# Side-chain replacements in a nanobody against a putative Fis-like DNA-binding protein

The target is a putative Fis-like DNA-binding protein from Gammaproteobacteria.

Target sequence: MGAPTPTDIAEPFSLRQAVERSMAVYLSDIDEEDENLVANLYDLVMSEIEPPLIQAVLDHNAGNQSRTSTMLGLNRGTLRKKIRQYGLRV

Starting nanobody, numbered sequentially along its chain: QVQLQESGGGLVQAGGSLRLSCAASGTLLSPDNVGWYRQAPGKQREWVAGITVFGNTNYADFVKGRFTISRDNAKNTVFLQMNSLKPEDTAVYYCNRIILLRRRGGDPWGKGTQVTVSS

All structures here, and all gains, losses and ties, are computed rather than measured.

## Design 1: N56→P

In the binder's CDR2, N56 hydrogen-bonds to target D43. What happens with proline in its place?

Result: Predicted binding is greatly reduced, and the model finds no reliable pose. Proline cannot donate that hydrogen bond and also restricts the backbone, either of which could explain the loss.

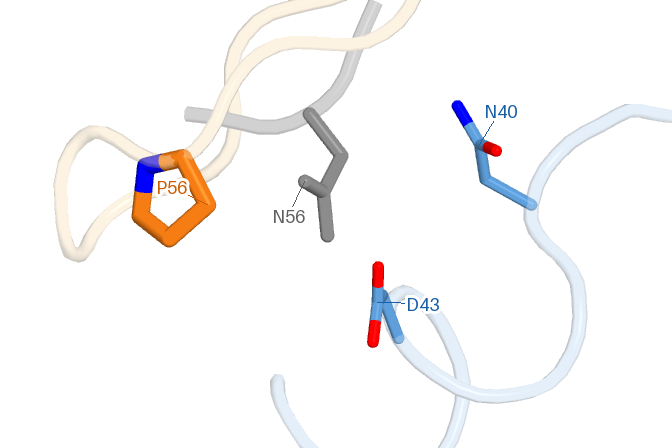
N56→P near target N40 and D43, with the old side chain gray, the new one orange and target residues blue. The close-ups each come from a single predicted structure, whose polar contacts are dashed; the text counts only contacts that most of the models share.

## Design 2: F54→M

Binder F54, also in CDR2, lies against target D43, M46, S47 and E50. How does methionine compare?

Result: The design ranks far lower, with no dependable placement. Methionine is hydrophobic too, but its flexible chain probably covers this stretch of helix less well than a flat ring.

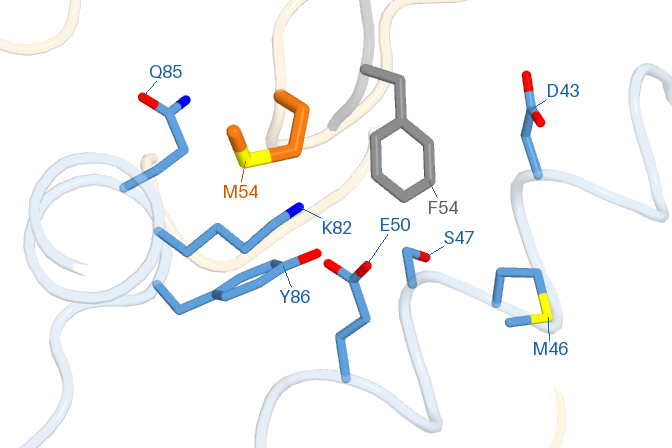
F54→M beside target D43, M46, S47 and E50.

## Design 3: N33→I

N33 in CDR1 touches target L44 and hydrogen-bonds to S47. What does a nonpolar isoleucine do here?

Result: The replacement is predicted to impair binding severely, leaving the complex unresolved. Isoleucine cannot bond to the serine, and its branch near the backbone may fit poorly.

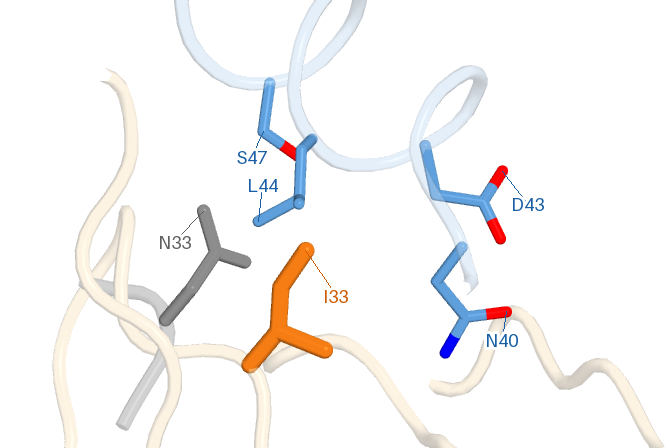
N33→I with target L44 and S47.

## Design 4: N33→V, V53→K and F54→E

Binder N33 contacts target L44 and S47, binder V53 meets target S47, Q85 and Y86, and binder F54 rests between target D43 and E50. How do a valine and two new charges fare?

Result: By the model, this design is far less likely to bind, and no clear pose emerges. Glutamate may be repelled by the two target acids, though no replacement is isolated.

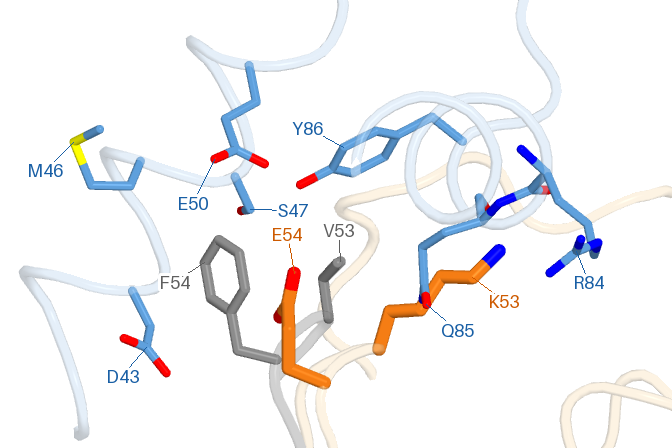
F54→E and V53→K laid onto the earlier design's pose, near target D43, S47, E50 and Q85.

## Design 5: T52→E

T52 in CDR2 sits against target N40 and D43, hydrogen-bonding to the latter. What follows from changing it to glutamate?

Result: Predicted binding is sharply reduced, with no trustworthy complex. The likely cause is that a small hydrogen-bond donor gives way to a longer, negative side chain facing an aspartate.

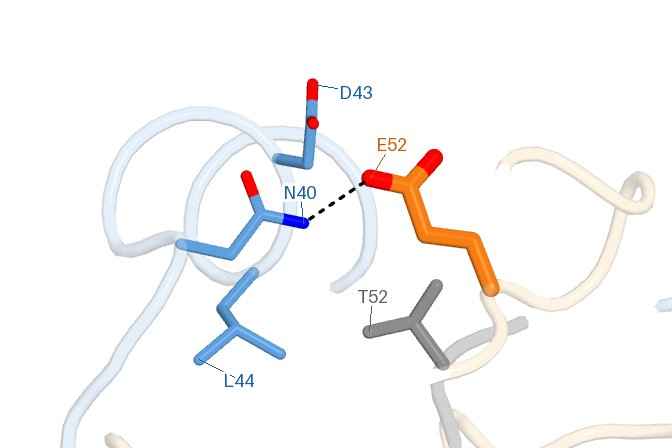
T52→E beside target N40, D43 and L44.

## Design 6: F54→Y

The baseline is still the starting nanobody, whose F54 ring contacts target D43, M46, S47 and E50. What difference does an added hydroxyl make?

Result: Predicted binding is improved, and this design becomes the baseline. Y54 keeps the ring's contacts and adds hydrogen bonds to target E50 and the backbone of M46 and S47. These plausibly outweigh the lost packing of binder V53 against target Q85.

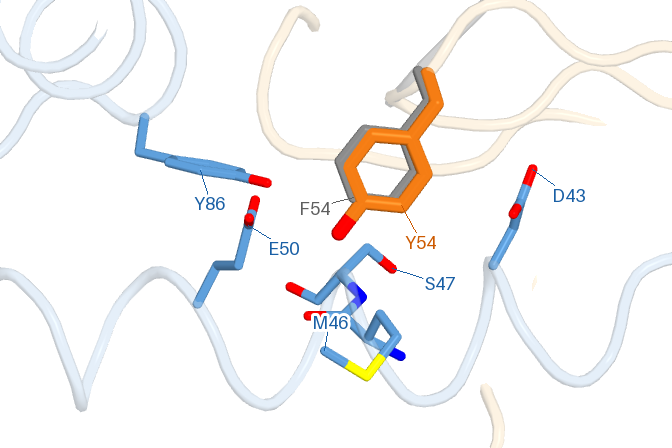
F54→Y among target D43, M46, S47 and E50.

## Design 7: L100→F

L100 in CDR3 touches target Y26, L44, V45 and E48. How does a larger, aromatic side chain compare?

Result: Predicted binding is essentially unchanged, so the baseline keeps leucine. F100 still meets target Y26 but otherwise shifts to I30, V38 and L41, while binder R102 gains a salt bridge to target E48. One set of contacts seems to be traded for another of similar worth.

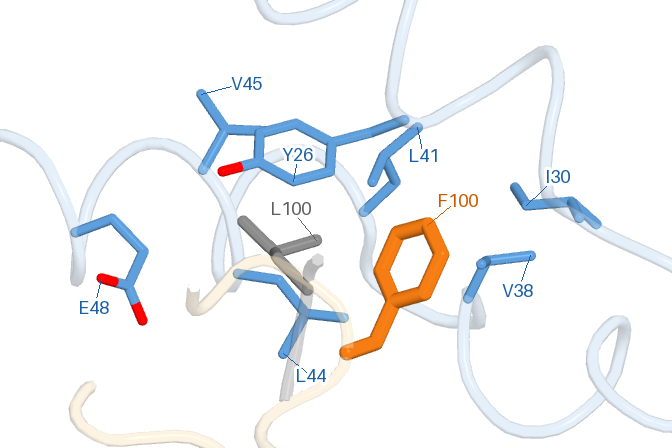
L100→F with target Y26, I30, V38, L41, L44 and V45.

## Design 8: Y54→R, N58→Y and L101→D

Binder Y54 hydrogen-bonds to target M46, S47 and E50. Binder N58 and L101 touch target A39 and Y26, respectively. What is the effect of replacing all three?

Result: The design ranks lower and is dropped. R54 forms salt bridges with target D43 and E50, and Y58 hydrogen-bonds to D43. However, D101 has no lasting contact, and binder S30 and T52 lose contacts with target Q85 and N40, respectively. The losses may outweigh the new bonds, but the blame cannot be divided.

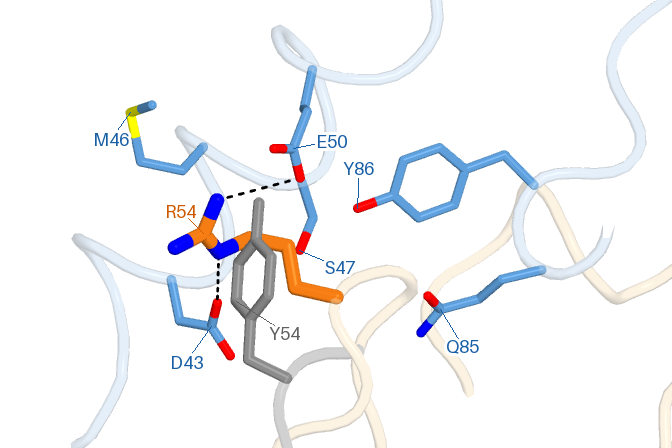
Y54→R near target D43, E50 and Q85.

## Design 9: Y54→K

The binder's Y54 spans target D43 to E50, hydrogen-bonding to the glutamate and the helix backbone. How does lysine fare between these acids?

Result: The model rates binding far less likely and cannot settle on a pose. Complementary charge apparently does not substitute for the ring's broad surface.

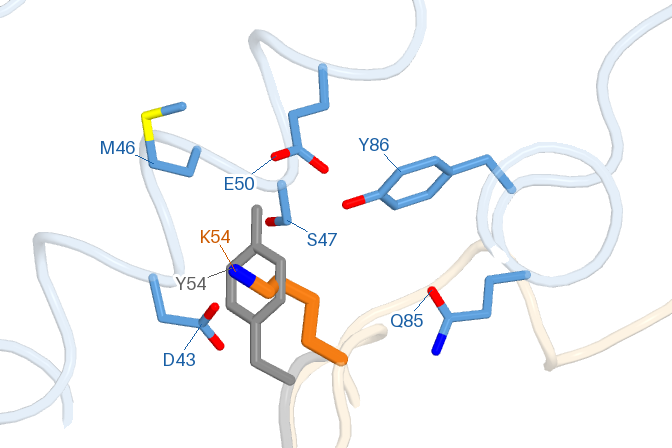
Y54→K beside target D43, M46, S47 and E50.

## Design 10: R102→L

R102 in CDR3 forms a salt bridge with target D34. What happens when it becomes leucine?

Result: Predicted binding is reduced, and arginine stays. L102 touches target V25 instead, a nonpolar contact that seems worth less than the charge pair.

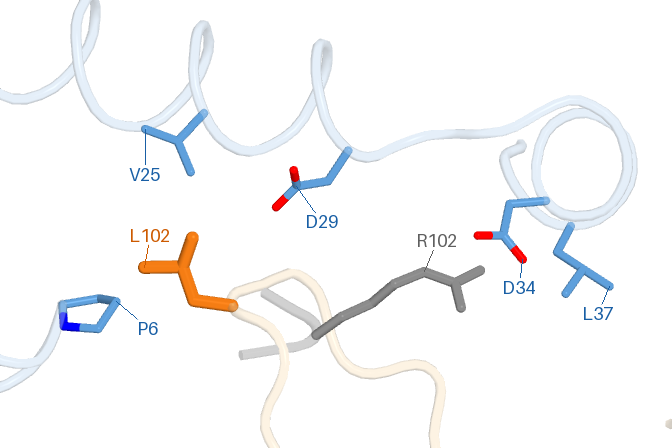
R102→L with target V25 and D34.

## Design 11: S30→L, Y54→I and R102→M

Binder S30 hydrogen-bonds to the backbone of target Q85, binder Y54 lies along the target helix from D43 to E50, and binder R102 pairs with target D34. What do three nonpolar replacements bring?

Result: Together they are predicted to impair binding greatly, and the pose is uncertain. Each removes a polar group that bonded to the target, so all may contribute.

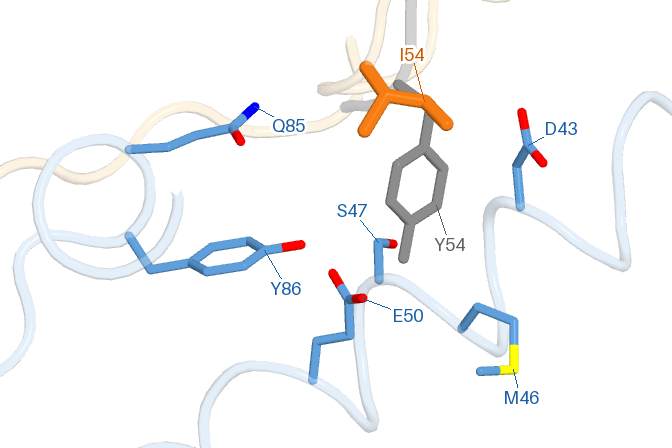
Y54→I laid onto the earlier design's pose, near target D43, M46, S47 and E50.

## Design 12: S30→P

S30 in CDR1 rests against target Q85 and hydrogen-bonds to its backbone. How does the design respond to proline?

Result: It ranks far below the baseline, without a convincing pose. Proline removes both the hydroxyl and the backbone NH, and may also bend the loop away from the target.

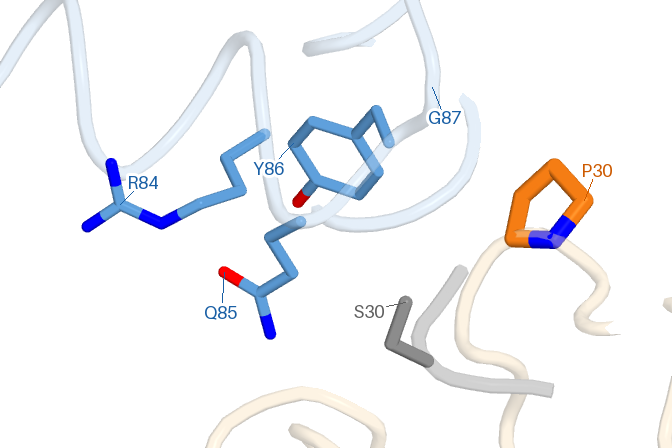
S30→P laid onto the earlier design's pose, by target R84, Q85, Y86 and G87.

## Design 13: L29→I, P31→A and L100→F

In CDR1, L29 has no regular target partner and P31 touches target Y86. Binder L100 contacts target Y26, L44, V45 and E48. What comes of this combination?

Result: Predicted binding is improved, and all three replacements join Y54 in the baseline. A31 still touches target Y86, F100 lies against target M23, Y26, V45 and E48, and the backbone of binder S30 gains a hydrogen bond to target Q85. Because L100→F alone is neutral, a better-seated CDR1 is a plausible explanation, but the replacements may act together.

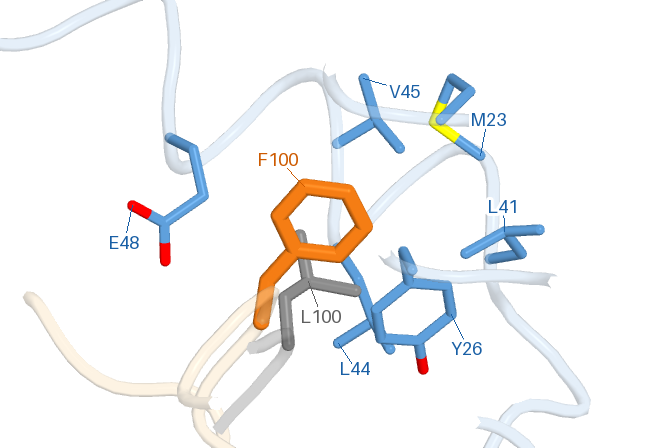
L100→F among target M23, Y26, V45 and E48.

## Design 14: D32→H

D32 in CDR1 makes no persistent contact with the target. What does histidine change, if anything?

Result: The design ranks higher and becomes the baseline. H32 has no stable target partner either, and binder N56 stops packing against target D43, so the contacts do not explain the gain. Removing a negative charge may help against an acidic surface.

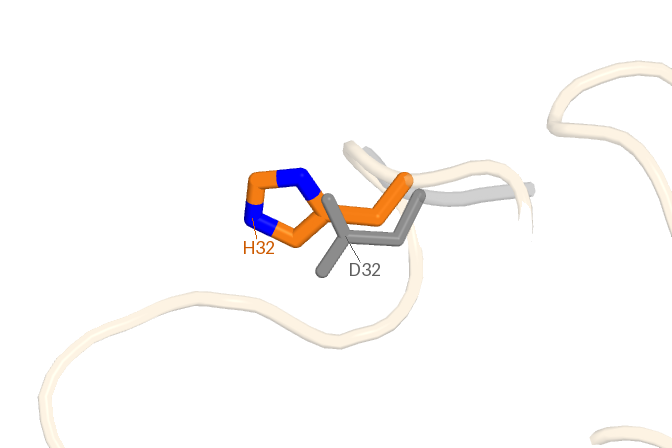
D32→H, with no target residue close enough to be drawn.

## Design 15: T52→I, Y54→P and F100→L

Binder T52 hydrogen-bonds to target D43, and binder Y54 to target S47 and E50. Binder F100 meets target M23, Y26, V45 and E48. Where does replacing these three leave the design?

Result: Predicted binding is greatly reduced, and no firm pose is found. Since earlier baselines tolerate L100, the lost ring and hydroxyls in CDR2 are the likelier causes, though neither replacement is tested alone.

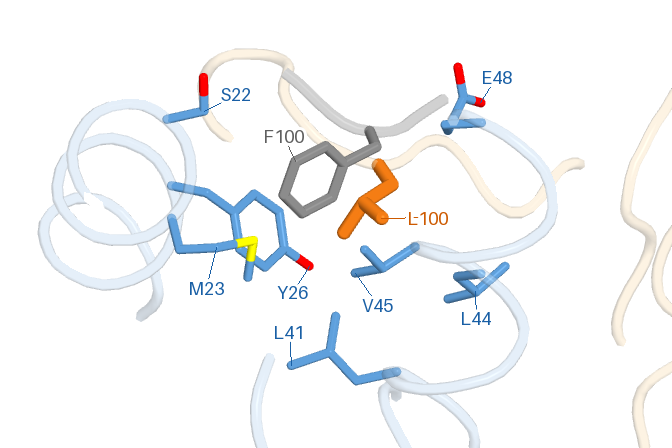
F100→L with target M23, Y26, L44, V45 and E48.

## Design 16: L101→Y

L101 in CDR3 leans on target S22 and Y26. How does tyrosine compare?

Result: The two designs rank about level, and leucine is retained. Y101 contacts target V25 instead, suggesting that this part of the site accepts more than one bulky side chain.

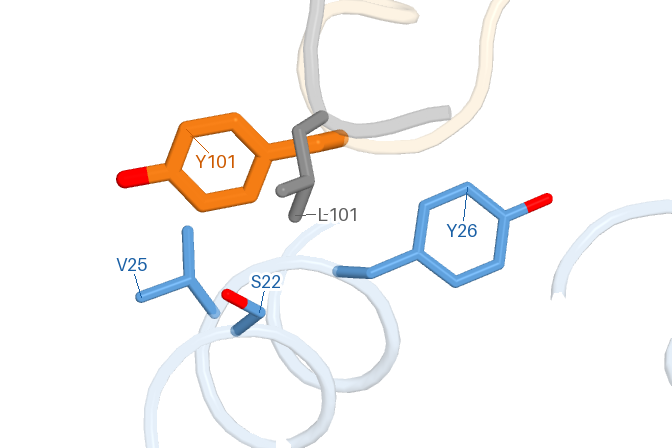
L101→Y near target S22, V25 and Y26.

## Design 17: N33→L

Binder N33 still touches target L44 and hydrogen-bonds to S47. What does leucine, similar in shape but nonpolar, do here?

Result: The design is less likely to bind, by the model, and is set aside. L33 keeps the L44 contact but loses the bond to S47. Binder A31 also loses a backbone hydrogen bond with target Q85, although binder F100 gains contacts with target S22 and L44. Together with N33→I, this suggests that the polar amide matters.

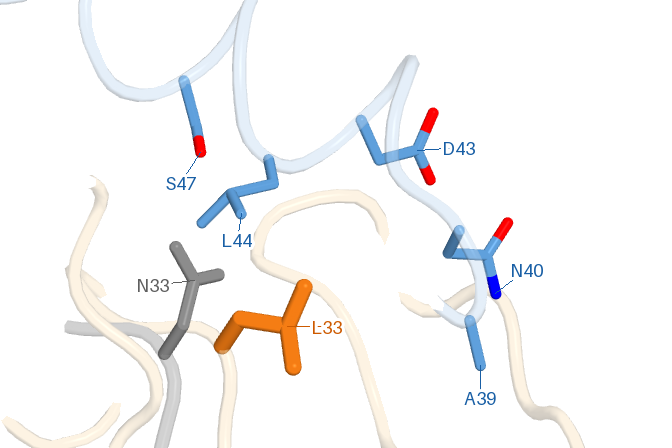
N33→L beside target L44 and S47.

## Design 18: N58→Y

N58 in CDR2 only grazes target N36, A39 and N40. What is the effect of tyrosine on its own?

Result: The replacement is predicted to impair binding and is not kept. Y58 makes fuller contact with target N36 and N40, so the contacts offer no clear explanation. The ring may be awkward to accommodate.

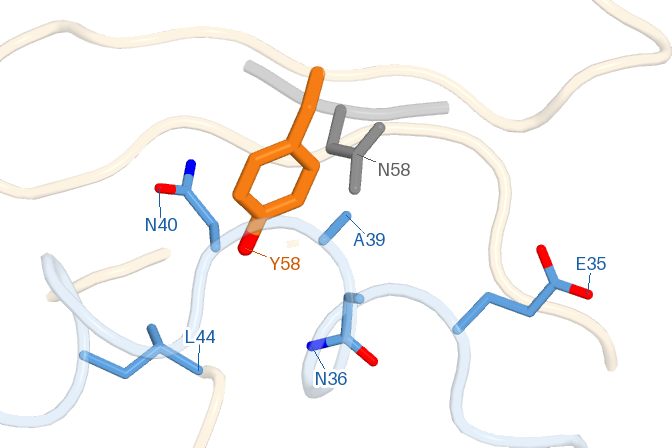
N58→Y with target N36, A39 and N40.

## Design 19: V53→I, I98→V and R103→L

Binder V53 touches target S47 and bonds through its backbone to Q85. In CDR3, I98 meets target L44, while R103 has no consistent partner. How does this trio of replacements fare?

Result: The design ranks far lower, and the baseline stands. The contacts do not account for this: those at positions 53 and 98 persist, binder I53 adds target Y86, binder N56 regains packing against target D43, and L103 stays unengaged. A subtly poorer fit or the lost positive charge could be responsible.

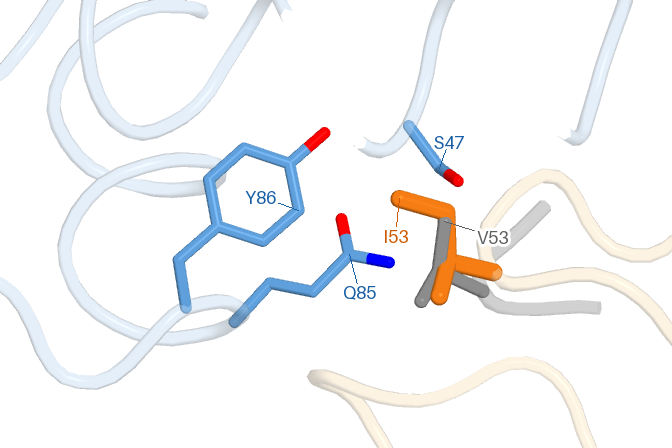
V53→I near target S47, Q85 and Y86.

## The final design and what the predictions favor

Design 14 is the best overall, carrying L29→I, P31→A, D32→H, F54→Y and L100→F. It ranks far above the starting nanobody, and its interface is predicted with moderate confidence.

Final sequence: QVQLQESGGGLVQAGGSLRLSCAASGTLISAHNVGWYRQAPGKQREWVAGITVYGNTNYADFVKGRFTISRDNAKNTVFLQMNSLKPEDTAVYYCNRIIFLRRRGGDPWGKGTQVTVSS

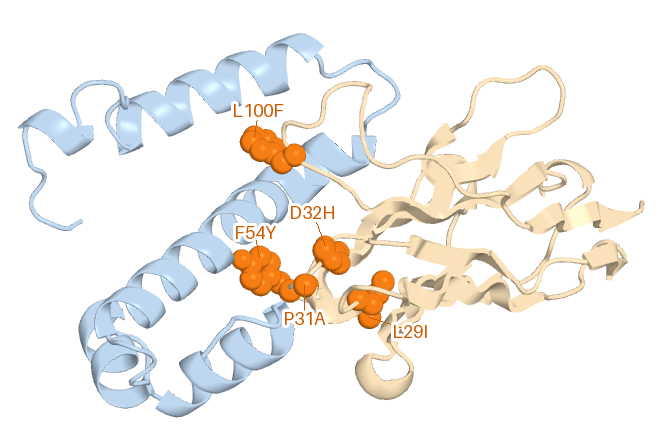
The whole final complex, with the target pale blue, the binder pale orange and side chains that differ from the start as orange spheres.

The predictions favor an aromatic ring at binder position 54, preferably tyrosine, which covers the target helix from D43 to E50 and hydrogen-bonds to it. Around that ring they favor small polar binder residues: T52 and N56 for target D43, N33 for target S47, and S30 for target Q85.

CDR3 supplies modelled hydrophobic contact, with I98 against target L44 and leucine or phenylalanine at position 100 near target Y26. Position 101 accepts leucine or tyrosine, while arginine is preferred to leucine at 102. In CDR1, histidine is preferred to aspartate at 32, even without steady contact.

The predictions argue against proline at binder positions 30 and 56, glutamate at 52, aliphatic side chains at 33, tyrosine at 58, and flexible chains at 54, even when their charge complements the target's.